A phenylalanine on a helix of GTP cyclohydrolase 1 from leotiomyceta lay among methionines and leucines at the site addressed here by a 79-residue helical minibinder. All structures and changes in binding described below came from computation, not experiment.

Target sequence: MLQCLGEDPTREGLVATPERFASAMLYLTEGYSQDPLDVVESAIFRENSQLVLVKDIEICSLCEHHMLPFIGKIHIGYVPNGQVLGLSKLARIASIFSRRLQIQERLTENVALAIESILKPQGVGVIIEATHMCMIMRGVKKSNAVATTKWMTGVLQEDTAAKKEFYSLLNR

Starting binder: GRMEELMAEAEALLAMAAGMDDSEEMRDIRFQLAYMGFILEALYQYRDDEEARQRIEIFMDNMERKMEEFRRILEERAQ

Here is the predicted structure of the unmutated complex.
């Protein structure tokens, strides 16, 4: 839980632990009050570019079924159609949607569709790899199990060559 | 208010579940009810905080749906 807030979990003196827990729950739901377009609008540029990929963006979210966290990485790519977004803003979009009560599949879709709406690219590809505390708490013997979800649009869904390039860069 | 009512409901449902079988389903329900009570207790200090209101309402809406589902399950098992 505290790692999701960017705090050091080994920090001695987490005084008033219920207060820090409450702060964590409120932090992980702050995305409901944020609009991705408002956050990124000033960082949209007119550029020609081939595939853009930012991988290994850290995420933390709350599973809506148990209100326990899932923690992992999101990989975001798109093929521009005359507009590109500042690279740090891709991570910002991911944080907005991850700071809500979520399911991993919906989070993957939310980010992909937001990028599609904002940039109107030729295609979007989003992949999430995450570990879920609810699986650990329910006695699943593979505590290091990783759930993977994806959402692909446009050329990254329909063009075999573009899709292959996306996965090739992701796996490097 | 609503938070106190949900805290009381979670406690009542947990008490009802405590007397039931030790199946995996019942252990999961007891855990979730206990955890909801813990979340509500922690958030209670923000009950009058205007900036936290929307998020607290979202948690309560989610918990209310889950507790209603658990009440149905527990009442059916108690028959």
């Amino acid at each position: 839980m505290l790692q999701c807030l960017g705090e050091d979990p080994t920090r001695e003196g987490l005084v008033a632990t219920p207060e820090r827990f409450a702060s964590a729950m409120l932090y992980l739901t702050e995305g409901y009050s944020q609009d991705p377009l408002d956050v990124v609008e000033s960082a949209i540029f007119r550029e020609n570019s081939q595939l853009v990929l930012v991988k290994d963006i850290e995420i933390c979210s709350l599973c809506e079924h148990h209100m326990l966290p899932f923690i992992g990485k999101i990989h975001i790519g798109y093929v521009p159609n005359g507009q590109v977004l500042g690279l740090s803003k891709l991570a910002r979009i991911a944080s907005i949607f991850s700071r809500r009560l979520q399911i991993q599949e919906r989070l993957t879709e939310n980010v992909a569709l937001a990028i599609e709406s904002i940039l109107k690219p030729q295609g979007v590809g989003v992949i999430i790899e995450a570990t879920h505390m609810c699986m650990i708490m329910r006695g699943v013997k593979k505590s290091n199990a990783v759930a993977t979800t994806k959402w692909m649009t446009g050329v990254l869904q329909e063009d075999t060559a573009a899709k292959k390039e996306f996965y090739s860069l992701l796996n490097r | 208010g609503r938070m106190e009512e949900l805290m009381a409901e979670a406690e009542a449902l947990l008490a009802m579940a405590a007397g039931m079988d030790d199946s995996e389903e019942m252990r999961d329900i007891r855990f979730q009810l206990a955890y909801m009570g813990f979340i509500l207790e922690a958030l209670y200090q923000y009950r009058d905080d205007e900036e936290a209101r929307q998020r607290i309402e979202i948690f309560m809406d989610n918990m209310e749906r889950k507790m209603e589902e658990f009440r149905r399950i527990l009442e059916e098992r108690a028959q």

That phenylalanine was target F21, and the nonpolar surface around it included M25, L26, M67 and L68. A target loop bearing E64, H65 and H66 offered polar groups nearby. The binder faced the site with its second and third helices and the loop between them.

The first mutant was D28->S/I58->L. Binder D28 had hydrogen-bonded to target H66, and I58 had rested against target Y32 and L101. Binding was expected to be far weaker than that of the starting design, and no reliable complex emerged. Serine may have been too short to reach H66, but the two edits could not be separated.

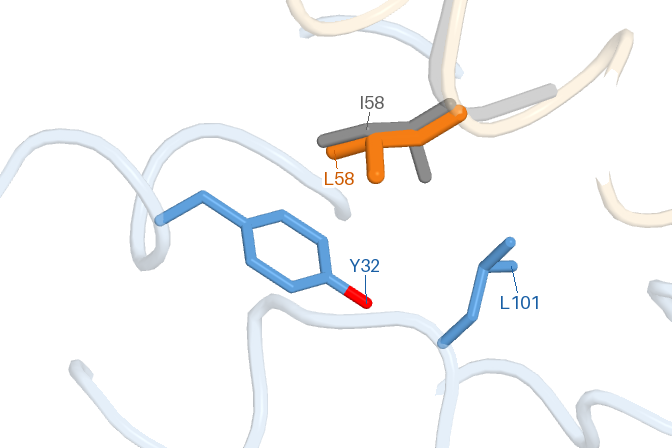
I58->L beside target Y32 and L101, with the old side chain in gray, the new one in orange and target residues in blue. Each close-up shows one of several predicted models, with close polar atoms joined by dashes; the discussion ignores those that don't recur across predictions.

In F38->I/N62->P, the original phenylalanine had touched target F21, while the asparagine had hydrogen-bonded to the backbone of target E64 and contacted L101. According to the prediction, this mutant bound far worse than the starting design. Its placement was uncertain. Proline cannot donate a hydrogen bond and probably also disturbed helix 3.

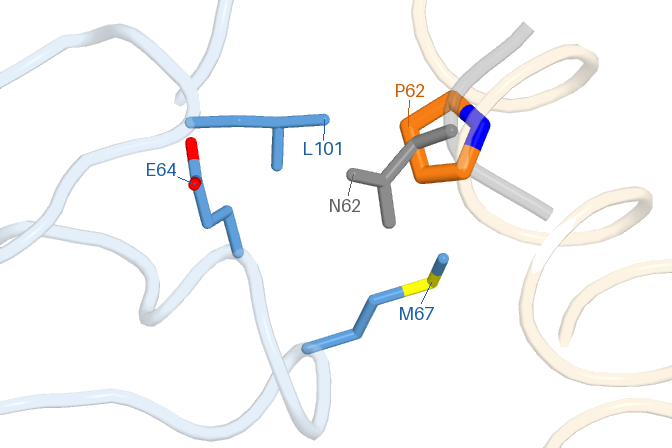
N62->P with target E64, M67 and L101.

A42->F/N62->H enlarged the alanine lying against target F21 and replaced the asparagine that bonded to the E64 backbone. Grafting the pair onto the starting design greatly loosened its predicted grip. No dependable binding mode was found; a phenyl ring may simply not have fitted where a methyl group met the target helix.

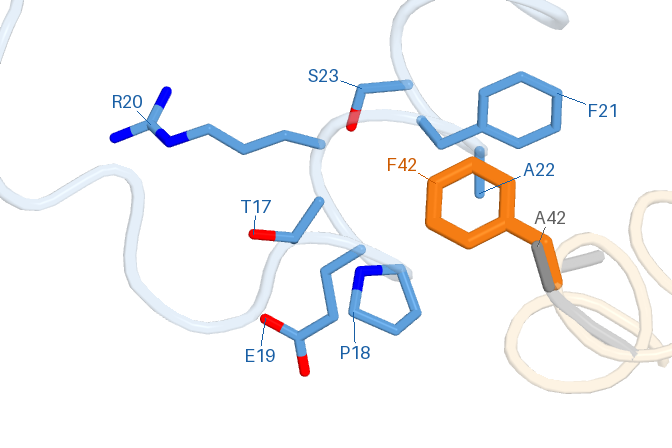
A42->F laid onto the earlier design's pose, near target P18, E19, F21 and A22.

Q32->R/F38->Y/Q54->L altered binder residues that had contacted target H66, contacted F21 and grazed Y32 and S33, respectively. Predicted affinity improved over the starting design, and this mutant became the best design so far. R32 kept the H66 contact and added a hydrogen bond to the H65 backbone, Y38 stayed on F21, and L54 remained peripheral. Binder M36 now met target M67 and binder K66 engaged E64 and H65, although Q45 lost its hold on E19. Firmer attachment to the histidine loop was a plausible cause, but no edit was tested alone.

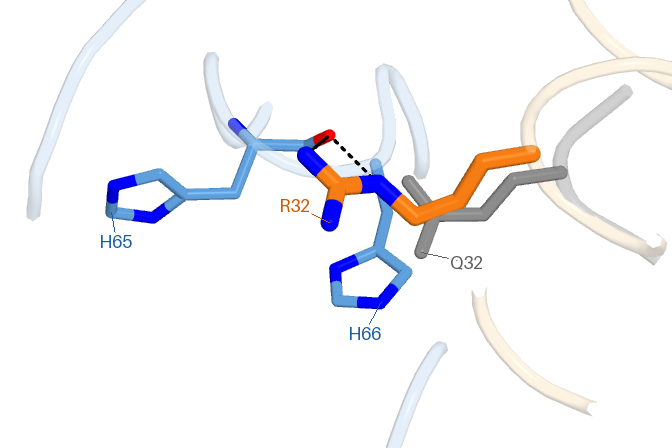
Q32->R with target H65 and H66.

The next mutant was F59->L/F70->M. Binder F59 had sat among target M25, T29, L62, M67 and L101, whereas F70 had made no steady contact. The pair was predicted to preserve affinity and was not carried forward. L59 retained its neighbors apart from L62, suggesting that a smaller hydrophobic side chain could serve here, and M70 stayed off the target. Elsewhere gains and losses were mixed: binder R55 reached E30, for example, while M36 left M67.

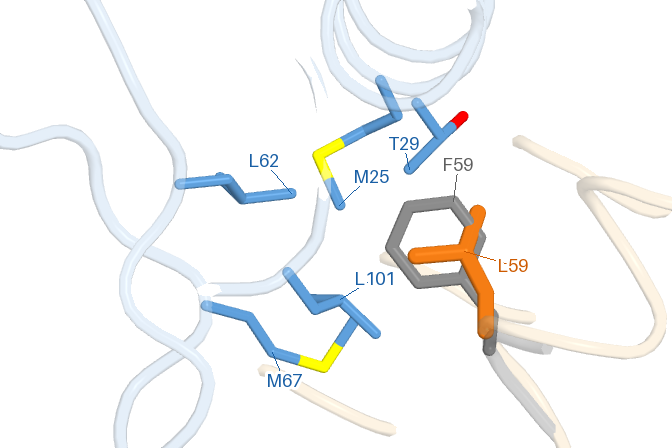
F59->L among target M25, T29, L62, M67 and L101.

M36->F/Y38->F changed the binder residues lying against target M67 and F21. The computed result was a large regression from the best design so far, with no trustworthy arrangement of the chains. Because the starting design had docked with F38, the rigid ring at 36 was the more obvious suspect, though loss of the tyrosine hydroxyl could also have mattered.

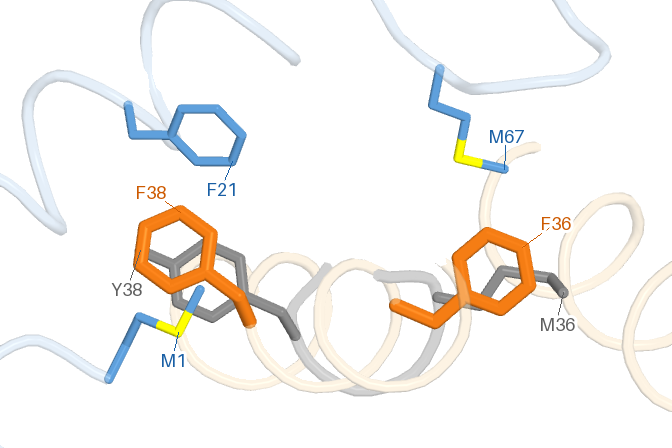
M36->F and Y38->F with target M1, F21 and M67.

In Y35->D/K66->P, the tyrosine had spanned target F21, M67 and L68 and hydrogen-bonded to the M67 backbone. The lysine had bonded to the backbone of target E64 and H65. Binding was expected to be weaker than for the best design so far. D35 only brushed H66 and M67, and P66 made no lasting contact. A short, charged side chain was presumably a poor cover for this nonpolar patch, and proline offered the target loop no donor.

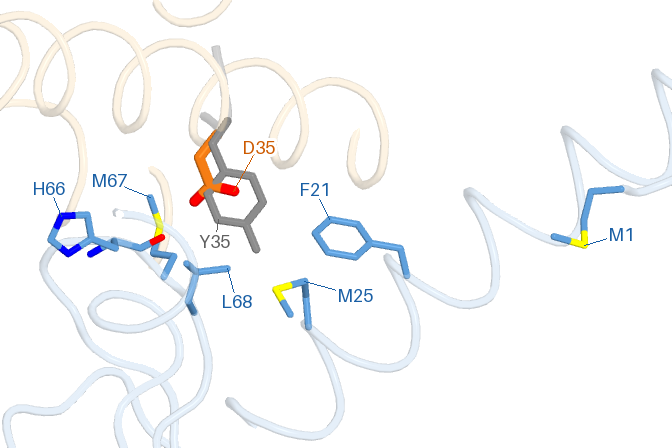
Y35->D with target F21, M25, H66, M67 and L68.

D28->E/L43->I/Y46->M replaced the hydrogen-bond partner of target H66 and both L43 and Y46, which had rested on target A22 and L26. The prediction had this mutant binding far worse than the best design so far. E28 formed a salt bridge with target R138 instead, I43 merely skimmed M25, and M46 touched A22, M25 and L26. Binder Y38 found the backbone of A16 and T17, but the F31 contact with L68, the M36 contact with M67 and the A42 contact with F21 disappeared. The new polar bonds apparently did not make up for the lost nonpolar fit.

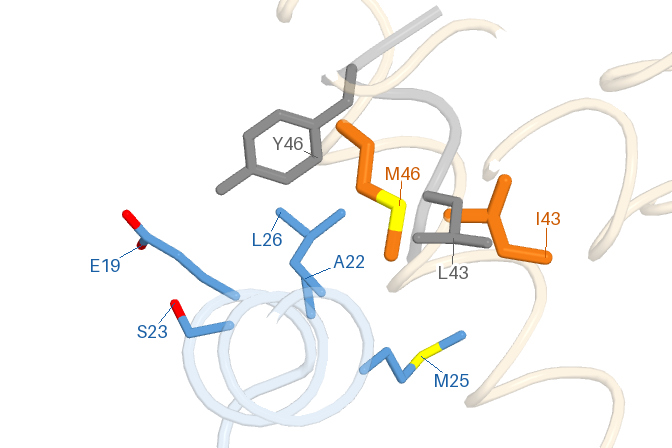
L43->I and Y46->M with target A22, M25 and L26.

Y38->F/L43->M removed the hydroxyl from the ring beside target F21 and exchanged the leucine on A22 and L26. Adding these edits to the best design so far sharply weakened its modelled hold. The complex could not be placed with confidence, so contacts offered no explanation. Both mutants restoring F38 had fared badly, as had both replacing L43, but always alongside another edit.

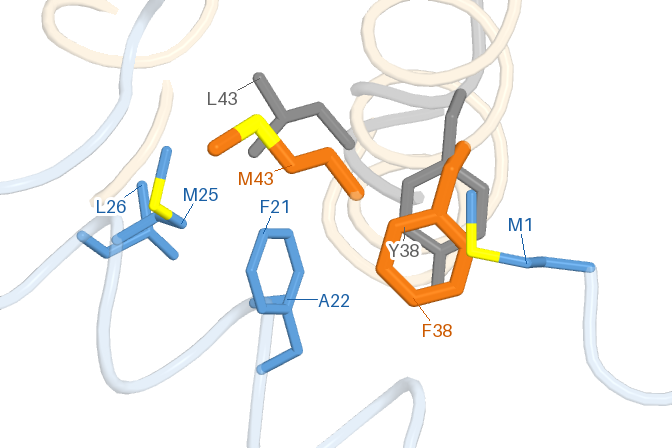
Y38->F and L43->M with target F21, A22, M25 and L26.

Q45->R/R55->D followed. Binder Q45 had lain at the fringe of target P18, E19 and A22, while R55 had hydrogen-bonded to the L26 backbone and leaned on L26 and T29. Computed affinity declined steeply from the best design so far. R45 gained a salt bridge with E19, and D55 stayed near L26 and T29, bonding to the latter. However, the bond to the L26 backbone vanished, as did those from binder D28 to H66 and K66 to E64. Aspartate cannot donate to a backbone carbonyl, and nearby target E30 may have repelled it.

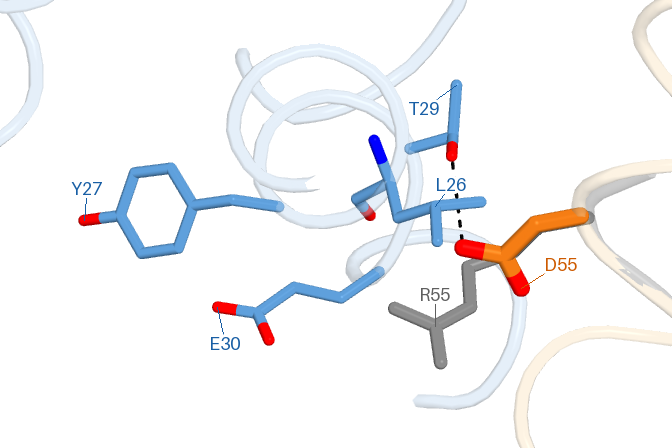
R55->D with target L26, Y27, T29 and E30.

L54->H/R55->Q changed the leucine at the edge of target Y32 and S33 together with the same arginine on L26 and T29. This mutant was predicted to lower affinity. H54 scarcely reached Y32, while Q55 kept the L26 backbone bond and added one to T29. The contacts did not account for the decline; loss of positive charge near target E30 was one possibility consistent with both replacements of R55.

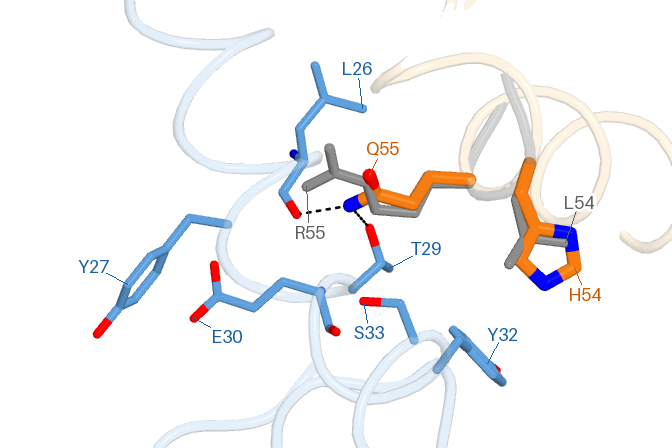
L54->H and R55->Q with target L26, T29, E30, Y32 and S33.

A42->Y/L43->I/Y46->N remodelled the binder segment that had covered target F21, A22 and L26. In the model it fell far behind the best design so far, and no credible docking was obtained. As with the earlier phenylalanine, a large ring at 42 may have crowded the target helix, while asparagine would have offered L26 little nonpolar surface.

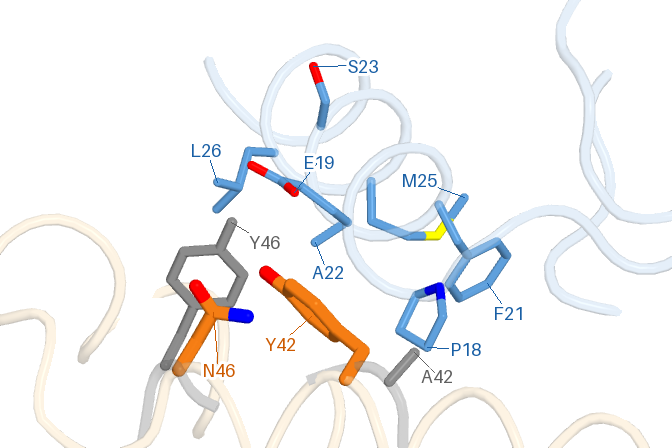
A42->Y and Y46->N with target F21, A22, M25 and L26.

Q45->P/F70->M involved a binder loop residue only lightly in touch with target P18, E19 and A22, and a helix residue with no steady contact. Binding was expected to be stronger, making this the best design so far. Neither new side chain engaged the target consistently. Instead, binder D28 settled against H66, R55 reached E30, and K66 traded its bond to the E64 backbone for a salt bridge with that residue. Proline may have stiffened the loop. F70->M had brought no net gain when paired with F59->L, but its share here remained unresolved.

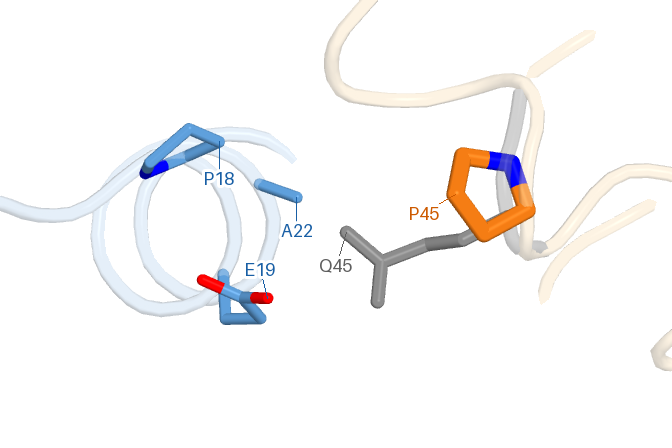
Q45->P near target P18, E19 and A22.

In I58->A/K66->R, the isoleucine had touched target Y32, and the lysine had formed the E64 salt bridge and hydrogen-bonded to H65. According to the prediction, the mutant bound better, and it became the best design so far. A58 still met Y32. R66 kept the salt bridge and lay against H65 without the hydrogen bond, while binder N62 added close contact with E64. Less bulk at 58 may have let helix 3 seat more closely, or arginine may have suited the acidic loop residue better.

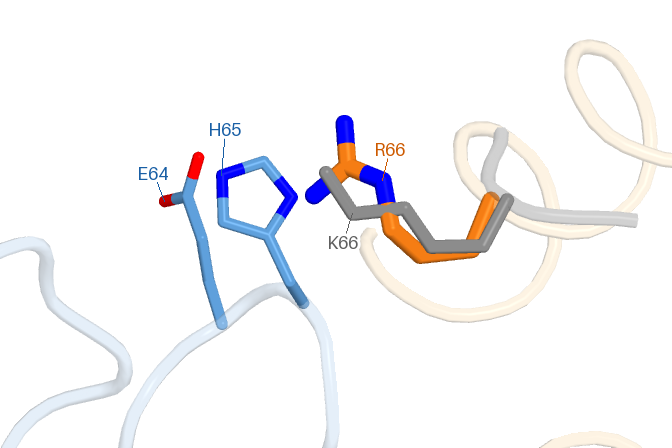
K66->R with target E64 and H65.

Y38->W/A58->L enlarged the binder side chains facing target F21 and Y32. Introducing them loosened the predicted grip relative to the best design so far. W38 was left in marginal contact with F21, although L58 still touched Y32. Binder Y46 lost L26 and R55 lost E30, suggesting that added bulk at one or both positions pushed the binder off this target helix.

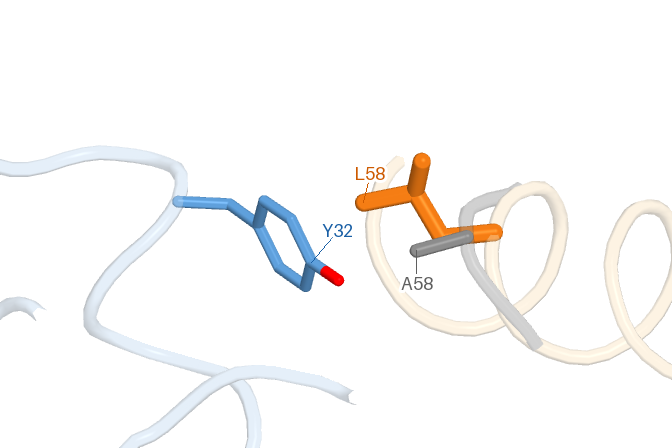
A58->L beside target Y32.

E24->Q/F59->D/R66->Q changed a glutamate that had grazed target R138, the phenylalanine nestled among M25, T29, L62, M67 and L101, and the arginine paired with E64. Predicted affinity dropped far below that of the best design so far. The binder adopted a different pose, with Q24 hydrogen-bonded to target R92 and neither D59 nor Q66 in steady contact. Since leucine had been tolerated at 59, the cost of burying a charge there was a likely cause, compounded by the lost salt bridge.

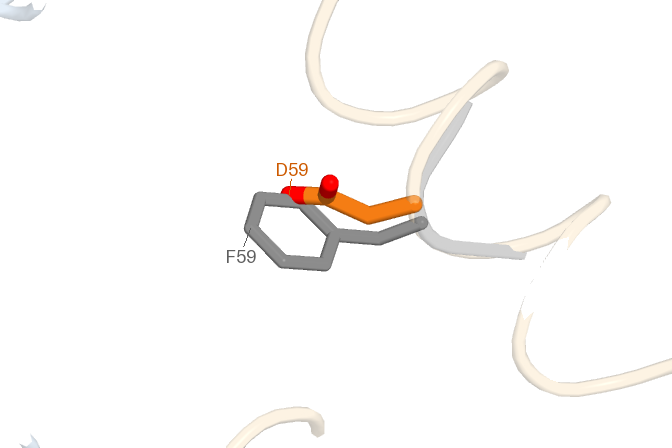
F59->D, with the old binder laid onto the new pose and no target residue close enough to be drawn.

The best design overall carried Q32->R/F38->Y/Q45->P/Q54->L/I58->A/K66->R/F70->M. It was predicted to bind far better than the starting design, with a confidently modelled interface.

Final binder: GRMEELMAEAEALLAMAAGMDDSEEMRDIRFRLAYMGYILEALYPYRDDEEARLRIEAFMDNMERRMEEMRRILEERAQ

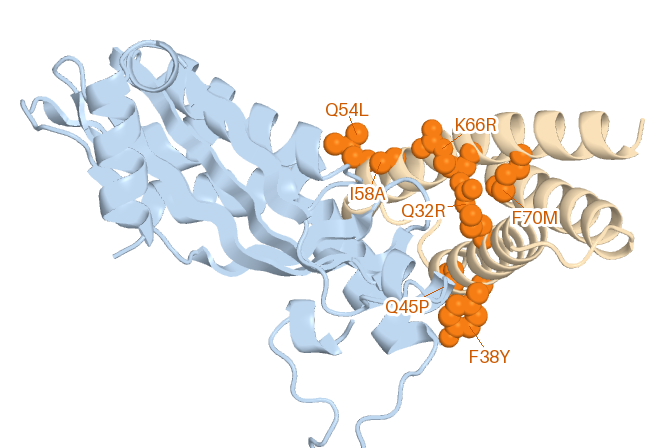
The whole final complex, with the target in pale blue, the binder in pale orange and side chains differing from the start as orange spheres.

The predictions favored a closely fitted nonpolar center. Binder Y35, M36, Y38, I39, F59 and M63 covered the patch formed by target F21, M25 and M67, with F31 reaching L68 and M137. Position 35 suited an aromatic ring able to bond to the M67 backbone, position 38 tyrosine, and position 59 a hydrophobic side chain. L43 and Y46 covered target A22 and L26, and alanine was favored at 42 and 58.

Around that center, the predictions favored polar anchors: binder D28 on target H66, R32 on the H65 backbone, N62 on the E64 backbone, R66 paired with E64, and R55 on the L26 backbone near E30. They disfavored large rings at 36 and 42, acidic residues at 35, 55 and 59, and proline within helix 3, although proline was accommodated in the loop at 45. New peripheral salt bridges did not rescue mutants that lost established contacts. Because every mutant combined edits, these preferences for individual positions remained inferences.